# Side-chain replacements in a minibinder against Mini-ribonuclease 3

The surface that the binder covered on clostridial Mini-ribonuclease 3 was formed by several helices and their adjoining loops, and it mixed hydrophobic side chains with acidic and basic ones.

Target sequence: MNDFIELKKDEQEVNMMPPLTWAYVGDCVYELYIRTKLVNETKLKPHALHIEAIKHVKAQAQAETLKKIYDELTEKEQEVVRRGRNAENHHLPKNANVQDYMYSTAFEALIGYLYLTKQNDRLKEILEKE

Starting binder, a helical protein of 94 residues: GEARQLLFIRLHRAYKMFLQELFLELFEDLDEDEEDPEAERDYYAAAAYADALREEMLALFEDEGRDPDDLVDEFERRMRRHKREAVARKKARQ

In silico complex, binder last:
């Protein structure tokens, strides 16, 4: 996968980022993956692409994916997940399914961390398990 | 600072979750195999409505005098109200 933007931070600097920053990036990376996959696999118009993409990127779907793959994660990846899950533990959304929200944040943190540390082969492997 | 940087991320995530819930509730049963100009028009009207709601997020982010947790709670309350109103309007049209 070609990287059209170069991160000028090393792995130690990435490790020092707040887990919400990892999730912030992972949100975009995962959405890009899903949107591209849908364009490859369907002929949907833009409005239908949007609706179909939401079914994959919503918190419940991300939480289910994370639960499916969790035991296949390395010890370091599981640490990233735990930190992402606890990223907003002082304040959680009041009307959302709290577990889905926490696990979706953890999933996005994992995706973002792998992207930011340039683990593209591992990222592809995880995304294909969806 | 960092608290304010995280506030933007938190508000943006709440806005994104609201949009996902709104569009699924309004359009998840869209028949992808049929051309439906009315449903397509309703989608773009909802998109314009949702875009206008983004300004509420930005206005709350600019409020430097309130506690970030209170700002996120206020935004989430507004978004829940907007979703209920949009769903009610769709049901009234059926």
């Amino acid at each position: 996968m070609n990287d059209f933007i170069e991160l000028k931070k090393d792995e130690q600097e990435v490790n020092m980022m707040p887990p919400l920053t990892w999730a912030y990036v992972g949100d975009c990376v995962y959405e890009l993956y899903i949107r591209t996959k849908l364009v490859n696999e369907t002929k949907l118009k833009p409005h239908a692409l949007h609706i179909e993409a939401i079914k994959h990127v919503k918190a419940q779907a991300q939480a289910e994916t994370l639960k499916k793959i969790y035991d296949e994660l390395t010890e370091k990846e599981q640490e990233v997940v735990r930190r992402g899950r606890n990223a907003e533990n002082h304040h959680l959304p009041k009307n959302a399914n709290v577990q889905d929200y926490m696990y979706s944040t953890a999933f996005e943190a994992l995706i973002g961390y792998l992207y930011l540390t340039k683990q593209n082969d591992r990222l592809k492997e995880i995304l294909e398990k969806e | 600072g960092e608290a304010r940087q995280l506030l933007f991320i938190r508000l943006h995530r709440a806005y994104k979750m609201f949009l996902q819930e709104l569009f699924l509730e309004l359009f998840e049963d869209l028949d992808e195999d049929e051309e439906d100009p009315e449903a397509e028009r309703d989608y773009y009207a909802a998109a314009a409505y949702a875009d206008a709601l983004r300004e509420e997020m930005l206005a709350l982010f600019e409020d430097e005098g309130r506690d970030p947790d209170d700002l996120v709670d206020e935004f989430e309350r507004r978004m829940r109200r907007h979703k209920r109103e949009a769903v009610a309007r769709k049901k009234a049209r059926q």

The binder's first helix ran from target P18 and L20, past the acidic D27, E31, E88 and E108, to H50, I51 and I54. The following loop lay near target L44 and K45, the second helix met H47 and H50, and the third reached H91.

Nothing was measured: all structures and effects on binding were computed predictions. Each round was compared with the baseline, the best design up to that point. All replacements were in the binder.

## Round 1: K16L/F27V

In the first helix, K16 formed salt bridges with target D27 and E31, and F27 rested against target I51. The paired replacement was predicted to be deleterious, and the starting design remained the baseline. V27 still reached I51, but L16 only grazed D27. Losing a positive charge beside the acids was a plausible cause, although the replacements were not separated here.

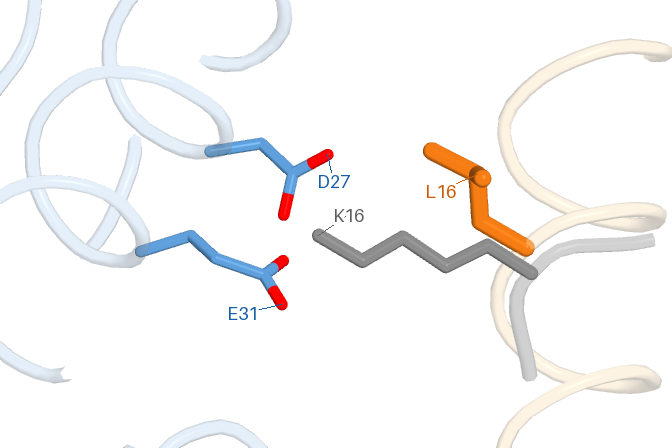
K16L beside target D27 and E31, with the old side chain in gray, the new one in orange and target residues in blue. Each close-up shows one of several predicted models, with close polar atoms joined by dashes; the text goes by what most predictions agree on, which may be fewer bonds.

## Round 2: F23Y/A88R

F23, in the first helix, lay against target H50 and I51, while A88, in the third, had no lasting target contact. Computed binding went up, and both replacements entered the baseline. Y23 kept the old contacts and added target I54, and the binder shifted, gaining a hydrogen bond from its F27 backbone to target H47. R88 did not engage the target, making the tyrosine the likelier contributor, though neither was tried alone.

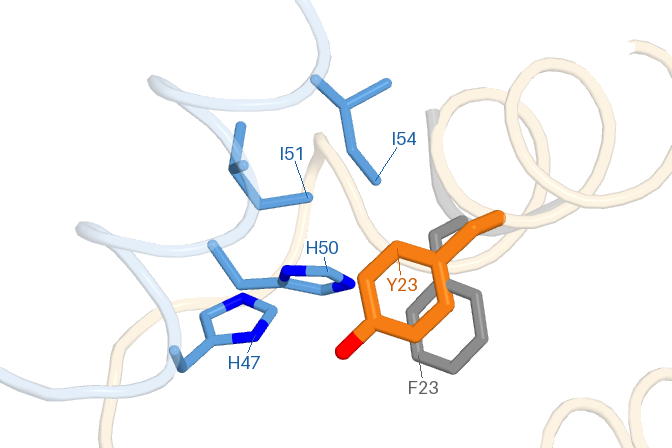
F23Y with target H47, H50, I51 and I54.

## Round 3: M17Q/E32W

M17, in the first helix, touched target A59 and Y101. In the loop, E32 now lay against target K45 and H47 and hydrogen-bonded to the backbone of H47 and A48. The modelled interface deteriorated, and the pair was dropped. Q17 retained only Y101, while W32 covered H47, A48 and I51 without the hydrogen bonds. Either reduced hydrophobic packing at position 17 or the missing carboxylate could have been responsible.

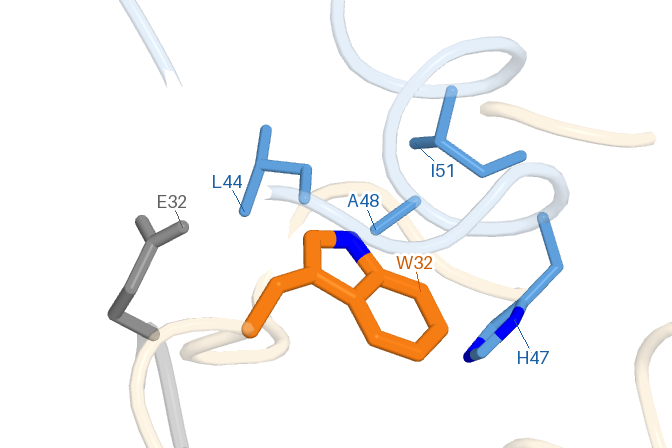
E32W with target L44, H47, A48 and I51, the old binder superimposed on the new pose.

## Round 4: R13Q/E28D

R13, in the first helix, formed salt bridges with target E88 and E108 and a hydrogen bond to T105. Loop residue E28 touched target I51 and paired with K55. These replacements were predicted to weaken binding and were not kept. D28 preserved its salt bridge, whereas Q13 made only glancing contacts, suggesting that a shorter, neutral side chain served this acidic site poorly.

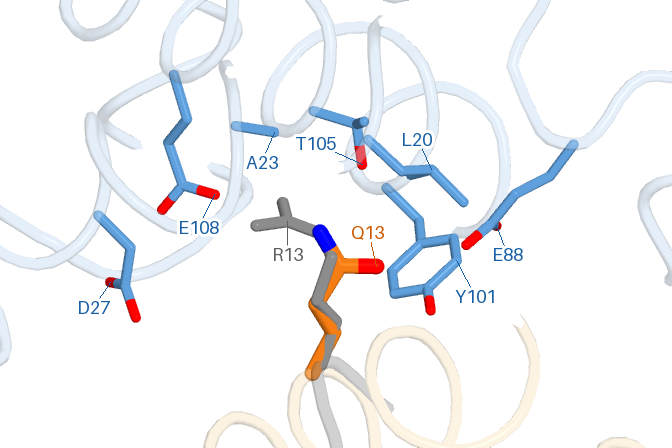
R13Q among target L20, A23, D27, E88, Y101, T105 and E108.

## Round 5: Q20Y/D69E

Q20, in the first helix, brushed target E31, I54, V57 and K58, and D69, in the third, contacted target N89 and H91. Computed binding went down, leaving the baseline unchanged. Y20 hydrogen-bonded to E31 and packed against I54 and V57, while E69 moved to target H90. The contacts gave no clear explanation for the decline.

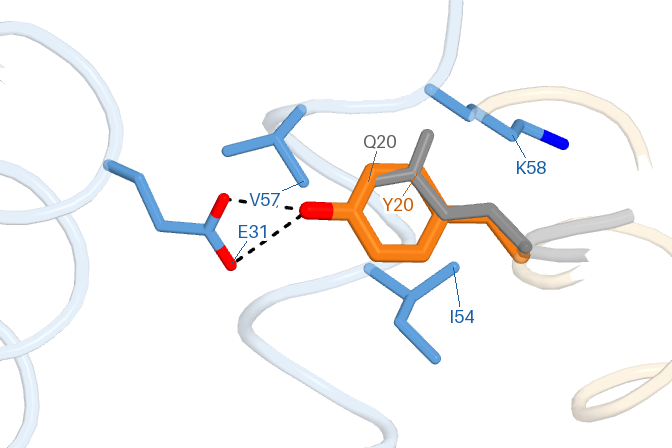
Q20Y with target E31, I54, V57 and K58.

## Round 6: A14L

A14, in the first helix, had no persistent contact with the target. Its replacement was predicted to be beneficial and joined F23Y/A88R in the baseline. L14 packed against target Y101. Nearby, the binder's R10 backbone gained a hydrogen bond to Y101, and R13 gained one to the backbone of target S104. Leucine probably reached an aromatic surface that alanine was too short to cover, while still suiting the helix.

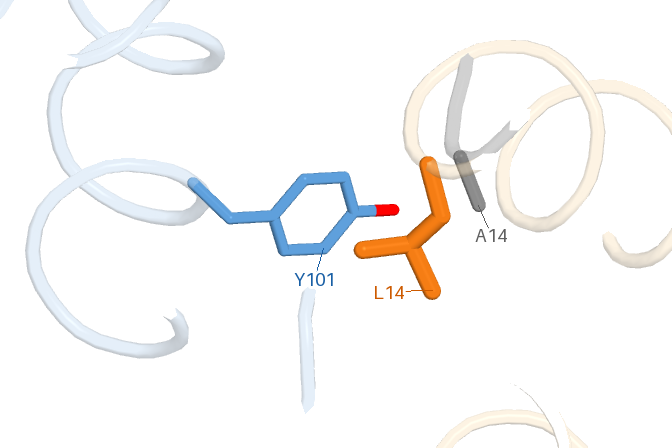
A14L beside target Y101.

## Round 7: L30Y/E32Q

In the loop, the L30 backbone hydrogen-bonded to target H47, and E32 bonded to the backbone of target H47 and A48. The modelled interface deteriorated sharply, and neither replacement was retained. Y30 found no stable partner, Q32 merely skimmed the surface, and the binder moved. Losing the loop's hydrogen bonds probably loosened this end of the interface.

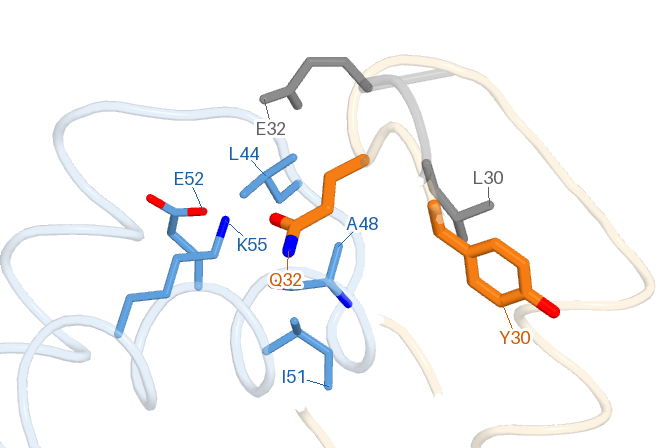
L30Y/E32Q with target L44, A48, I51, E52 and K55, the old binder overlaid on the new pose.

## Round 8: L24E/L30I

L24, in the first helix, sat against target I51, I54, K55 and K58, while L30 met target H47 through its backbone. The combination was predicted to be deleterious, so the baseline stood. I30 kept the backbone bond. E24 gained a salt bridge with K58 but left I51 and K55, apparently a poor exchange for hydrophobic packing.

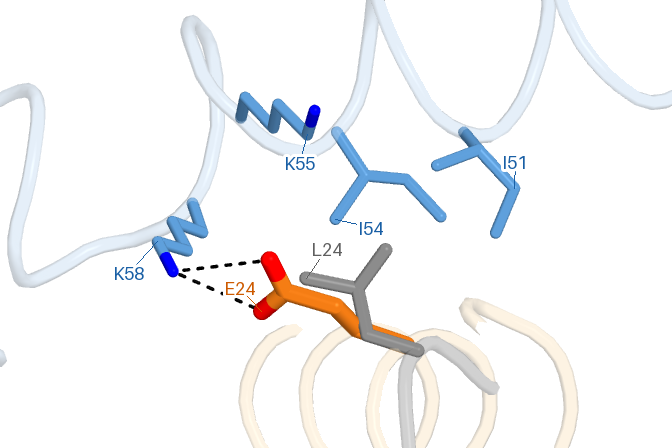
L24E with target I51, I54, K55 and K58.

## Round 9: L24E

The same leucine, with its contacts to target I51, I54, K55 and K58, was next replaced alone. Computed binding went down steeply, and L24 stayed. E24 again paired with K58 and lost I51 and K55, supporting the inference that the isoleucines and lysine stems favored a nonpolar partner. The contacts did not show why the penalty had been smaller alongside L30I.

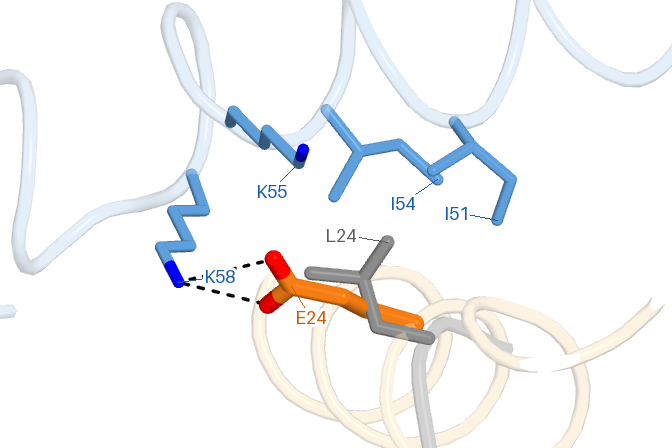
L24E beside target I51, I54, K55 and K58.

## Round 10: K16L

K16, the salt-bridge partner of target D27 and E31, was replaced this time with F27 left intact. The change was predicted to weaken binding and was discarded. L16 made no sustained target contact. This isolated a cost at position 16, most likely the loss of charge pairing.

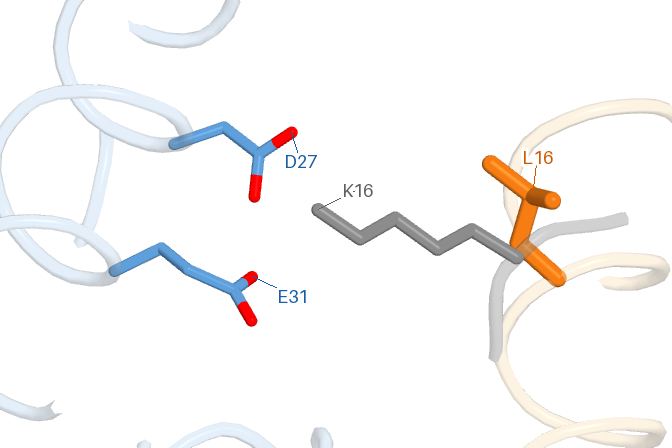
K16L with target D27 and E31.

## Round 11: R10Y/L24F

R10, in the first helix, touched target L20, paired with E88 and bonded through its backbone to Y101. L24 occupied the patch around target I54. The pair was predicted to be strongly deleterious and was not carried forward. Y10 contacted Y101 and bonded to the backbone of target H91 but lacked the salt bridge, and F24 no longer reached target K58. Lost charge or a poorly fitting ring may have contributed.

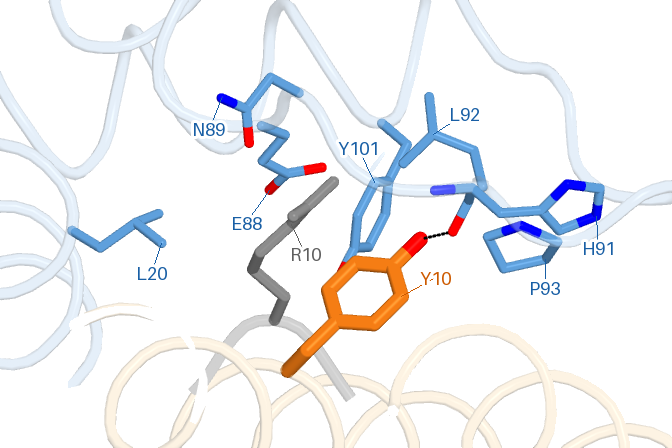
R10Y among target L20, E88, N89, H91, L92, P93 and Y101.

## Round 12: E32R

E32 lay against target K45 and H47 and bonded to the backbone of H47 and A48. With its charge reversed, the modelled interface deteriorated markedly, and the glutamate was retained. R32 turned to target L44 and formed a salt bridge with E52, and the binder shifted. H47 and A48 lie near the start of a helix, where exposed backbone NH groups typically favor a carboxylate, a role arginine presumably could not fill.

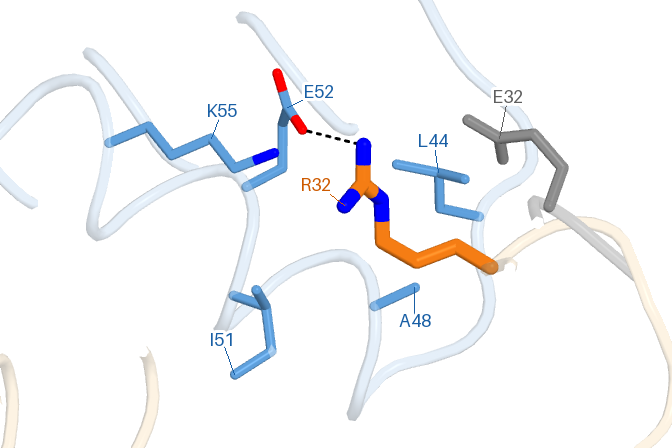
E32R with target L44, A48, I51, E52 and K55, the old binder superimposed on the new pose.

## Round 13: K16Y

K16, paired with target D27 and E31, was exchanged for an aromatic residue. Computed binding went down, and the lysine stayed. Y16 hydrogen-bonded to E31 but lost D27. Together with K16L, this suggested that neither a hydrophobic group nor a neutral hydrogen-bond donor could stand in for the positive charge.

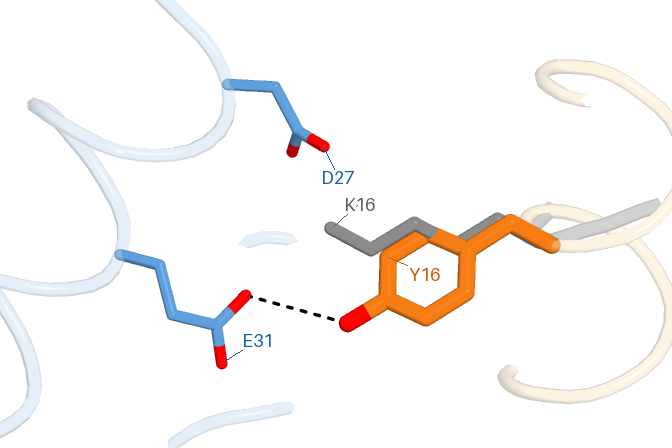
K16Y with target D27 and E31.

## Round 14: E28D/L30V

E28 packed against target I51 and K55 and formed a salt bridge with the latter, while the L30 backbone bonded to target H47. Shortening both side chains was predicted to be deleterious, and the baseline was kept. The salt bridge and backbone bond survived, but D28 lost the packing. Glutamate's extra reach may have mattered, although E28D was never tried alone.

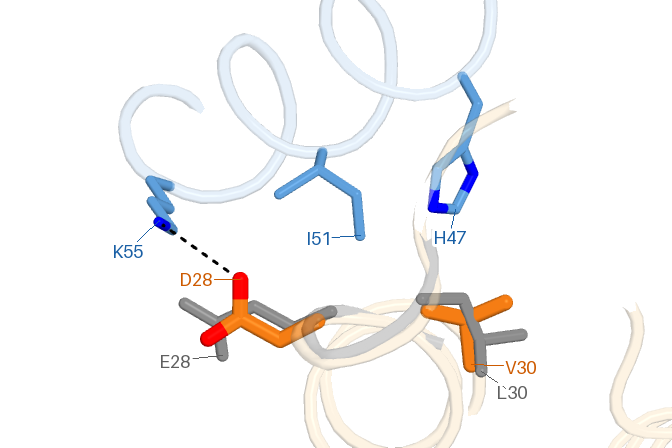
E28D/L30V with target H47, I51 and K55.

## Round 15: E2H/F18W

In the first helix, E2 and F18 made only marginal contact with target P18 and N97, respectively. The replacements were predicted to weaken binding and were dropped. H2 remained marginal, and W18 had no regular partner. The bond from binder R13 to target S104 disappeared, but it had done so in many unrelated variants, so the contacts explained little.

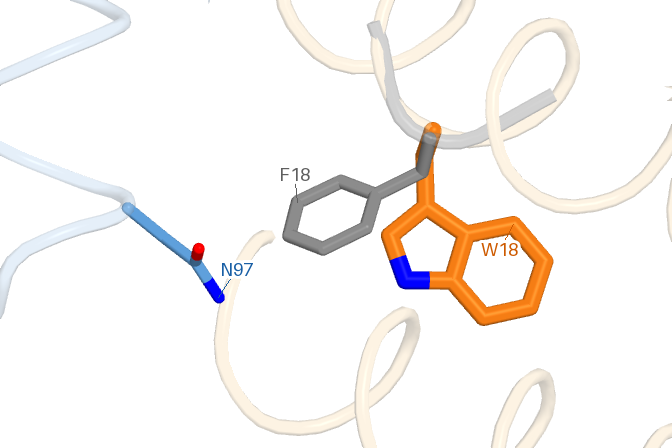
F18W near target N97.

## Round 16: R13D/E32V

R13 touched target Y101, hydrogen-bonded to S104 and T105 and paired with E108, while E32 held the backbone of target H47 and A48. Computed binding went down substantially, and the baseline stood. D13 scarcely reached Y101, V32 lay against target L44 and A48, and the binder shifted, losing packing at target L20 and Y24. Repulsion between D13 and the target's acids probably compounded the loss of the loop's hydrogen bonds.

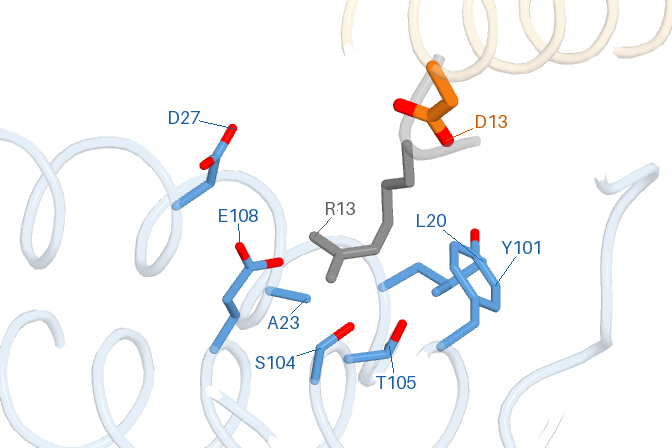
R13D among target L20, A23, D27, Y101, S104, T105 and E108.

## Round 17: E2Q/E32M

E2 grazed target P18, and E32 hydrogen-bonded to the backbone of target H47 and A48. Replacing both was predicted to weaken binding greatly, and neither change was adopted. Q2 stayed peripheral, while M32 touched H47 and A48 without bonding to them. The binder moved, and its R10 lost the salt bridge to target E88. As with the other replacements of E32, the missing carboxylate was the likely cause.

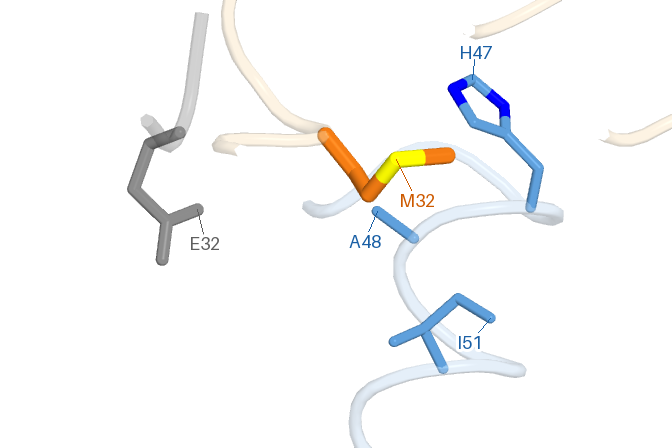
E32M with target H47, A48 and I51, the old binder overlaid on the new pose.

## Round 18: L14F/Y23E

L14 rested on target Y101, and Y23 spanned target H50, I51 and I54. The modelled interface deteriorated severely, and the pair was rejected. F14 still met Y101, while E23 hydrogen-bonded to H50 but lost I51. Binder L6 and I9 also lost packing around target L20 and Y24. Added bulk at position 14, removal of the ring at 23, or both may have disturbed the helix's fit.

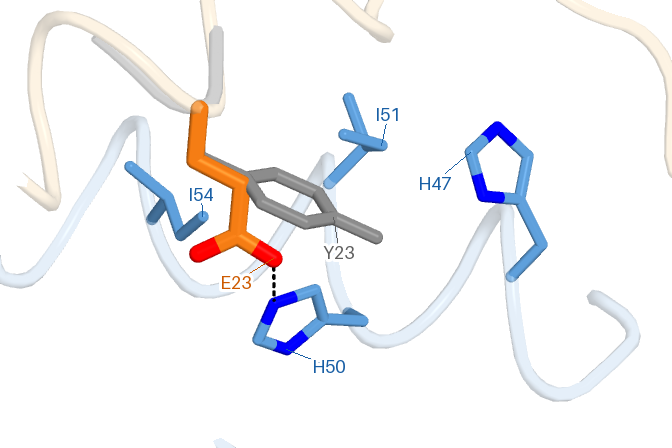
Y23E with target H47, H50, I51 and I54.

## The A14L/F23Y/A88R design

The best design overall carried A14L/F23Y/A88R. Its computed binding was far better than that of the starting design, and its interface was predicted with confidence.

Final sequence: GEARQLLFIRLHRLYKMFLQELYLELFEDLDEDEEDPEAERDYYAAAAYADALREEMLALFEDEGRDPDDLVDEFERRMRRHKREAVRRKKARQ

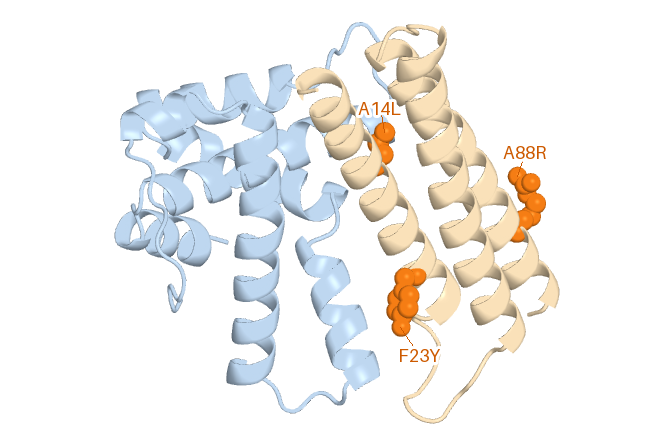
The final complex, with the target in pale blue, the binder in pale orange and the side chains of A14L/F23Y/A88R as orange spheres.

The predictions favored a long helix that matched the target's changing chemistry along its length. Basic side chains suited the acidic region, with binder R10 facing E88, R13 facing E108, and K16 facing D27 and E31. Hydrophobic ones suited the rest: binder L6 and I9 around target L20, L14 and M17 on target Y101, and L24 with the aromatic Y23 over target I51 and I54. In the loop, the favored arrangement had a glutamate at 28 beside target K55, the backbone of position 30 bonded to target H47, and a glutamate at 32 meeting the backbone of H47 and A48.

The evidence was most direct at positions 14, 16, 24 and 32, each of which was changed alone. The predictions argued against removing the helix's positive charges, placing acids on the isoleucine patch, or giving up the carboxylate at 32, even where the replacement offered a new salt bridge or hydrogen bond.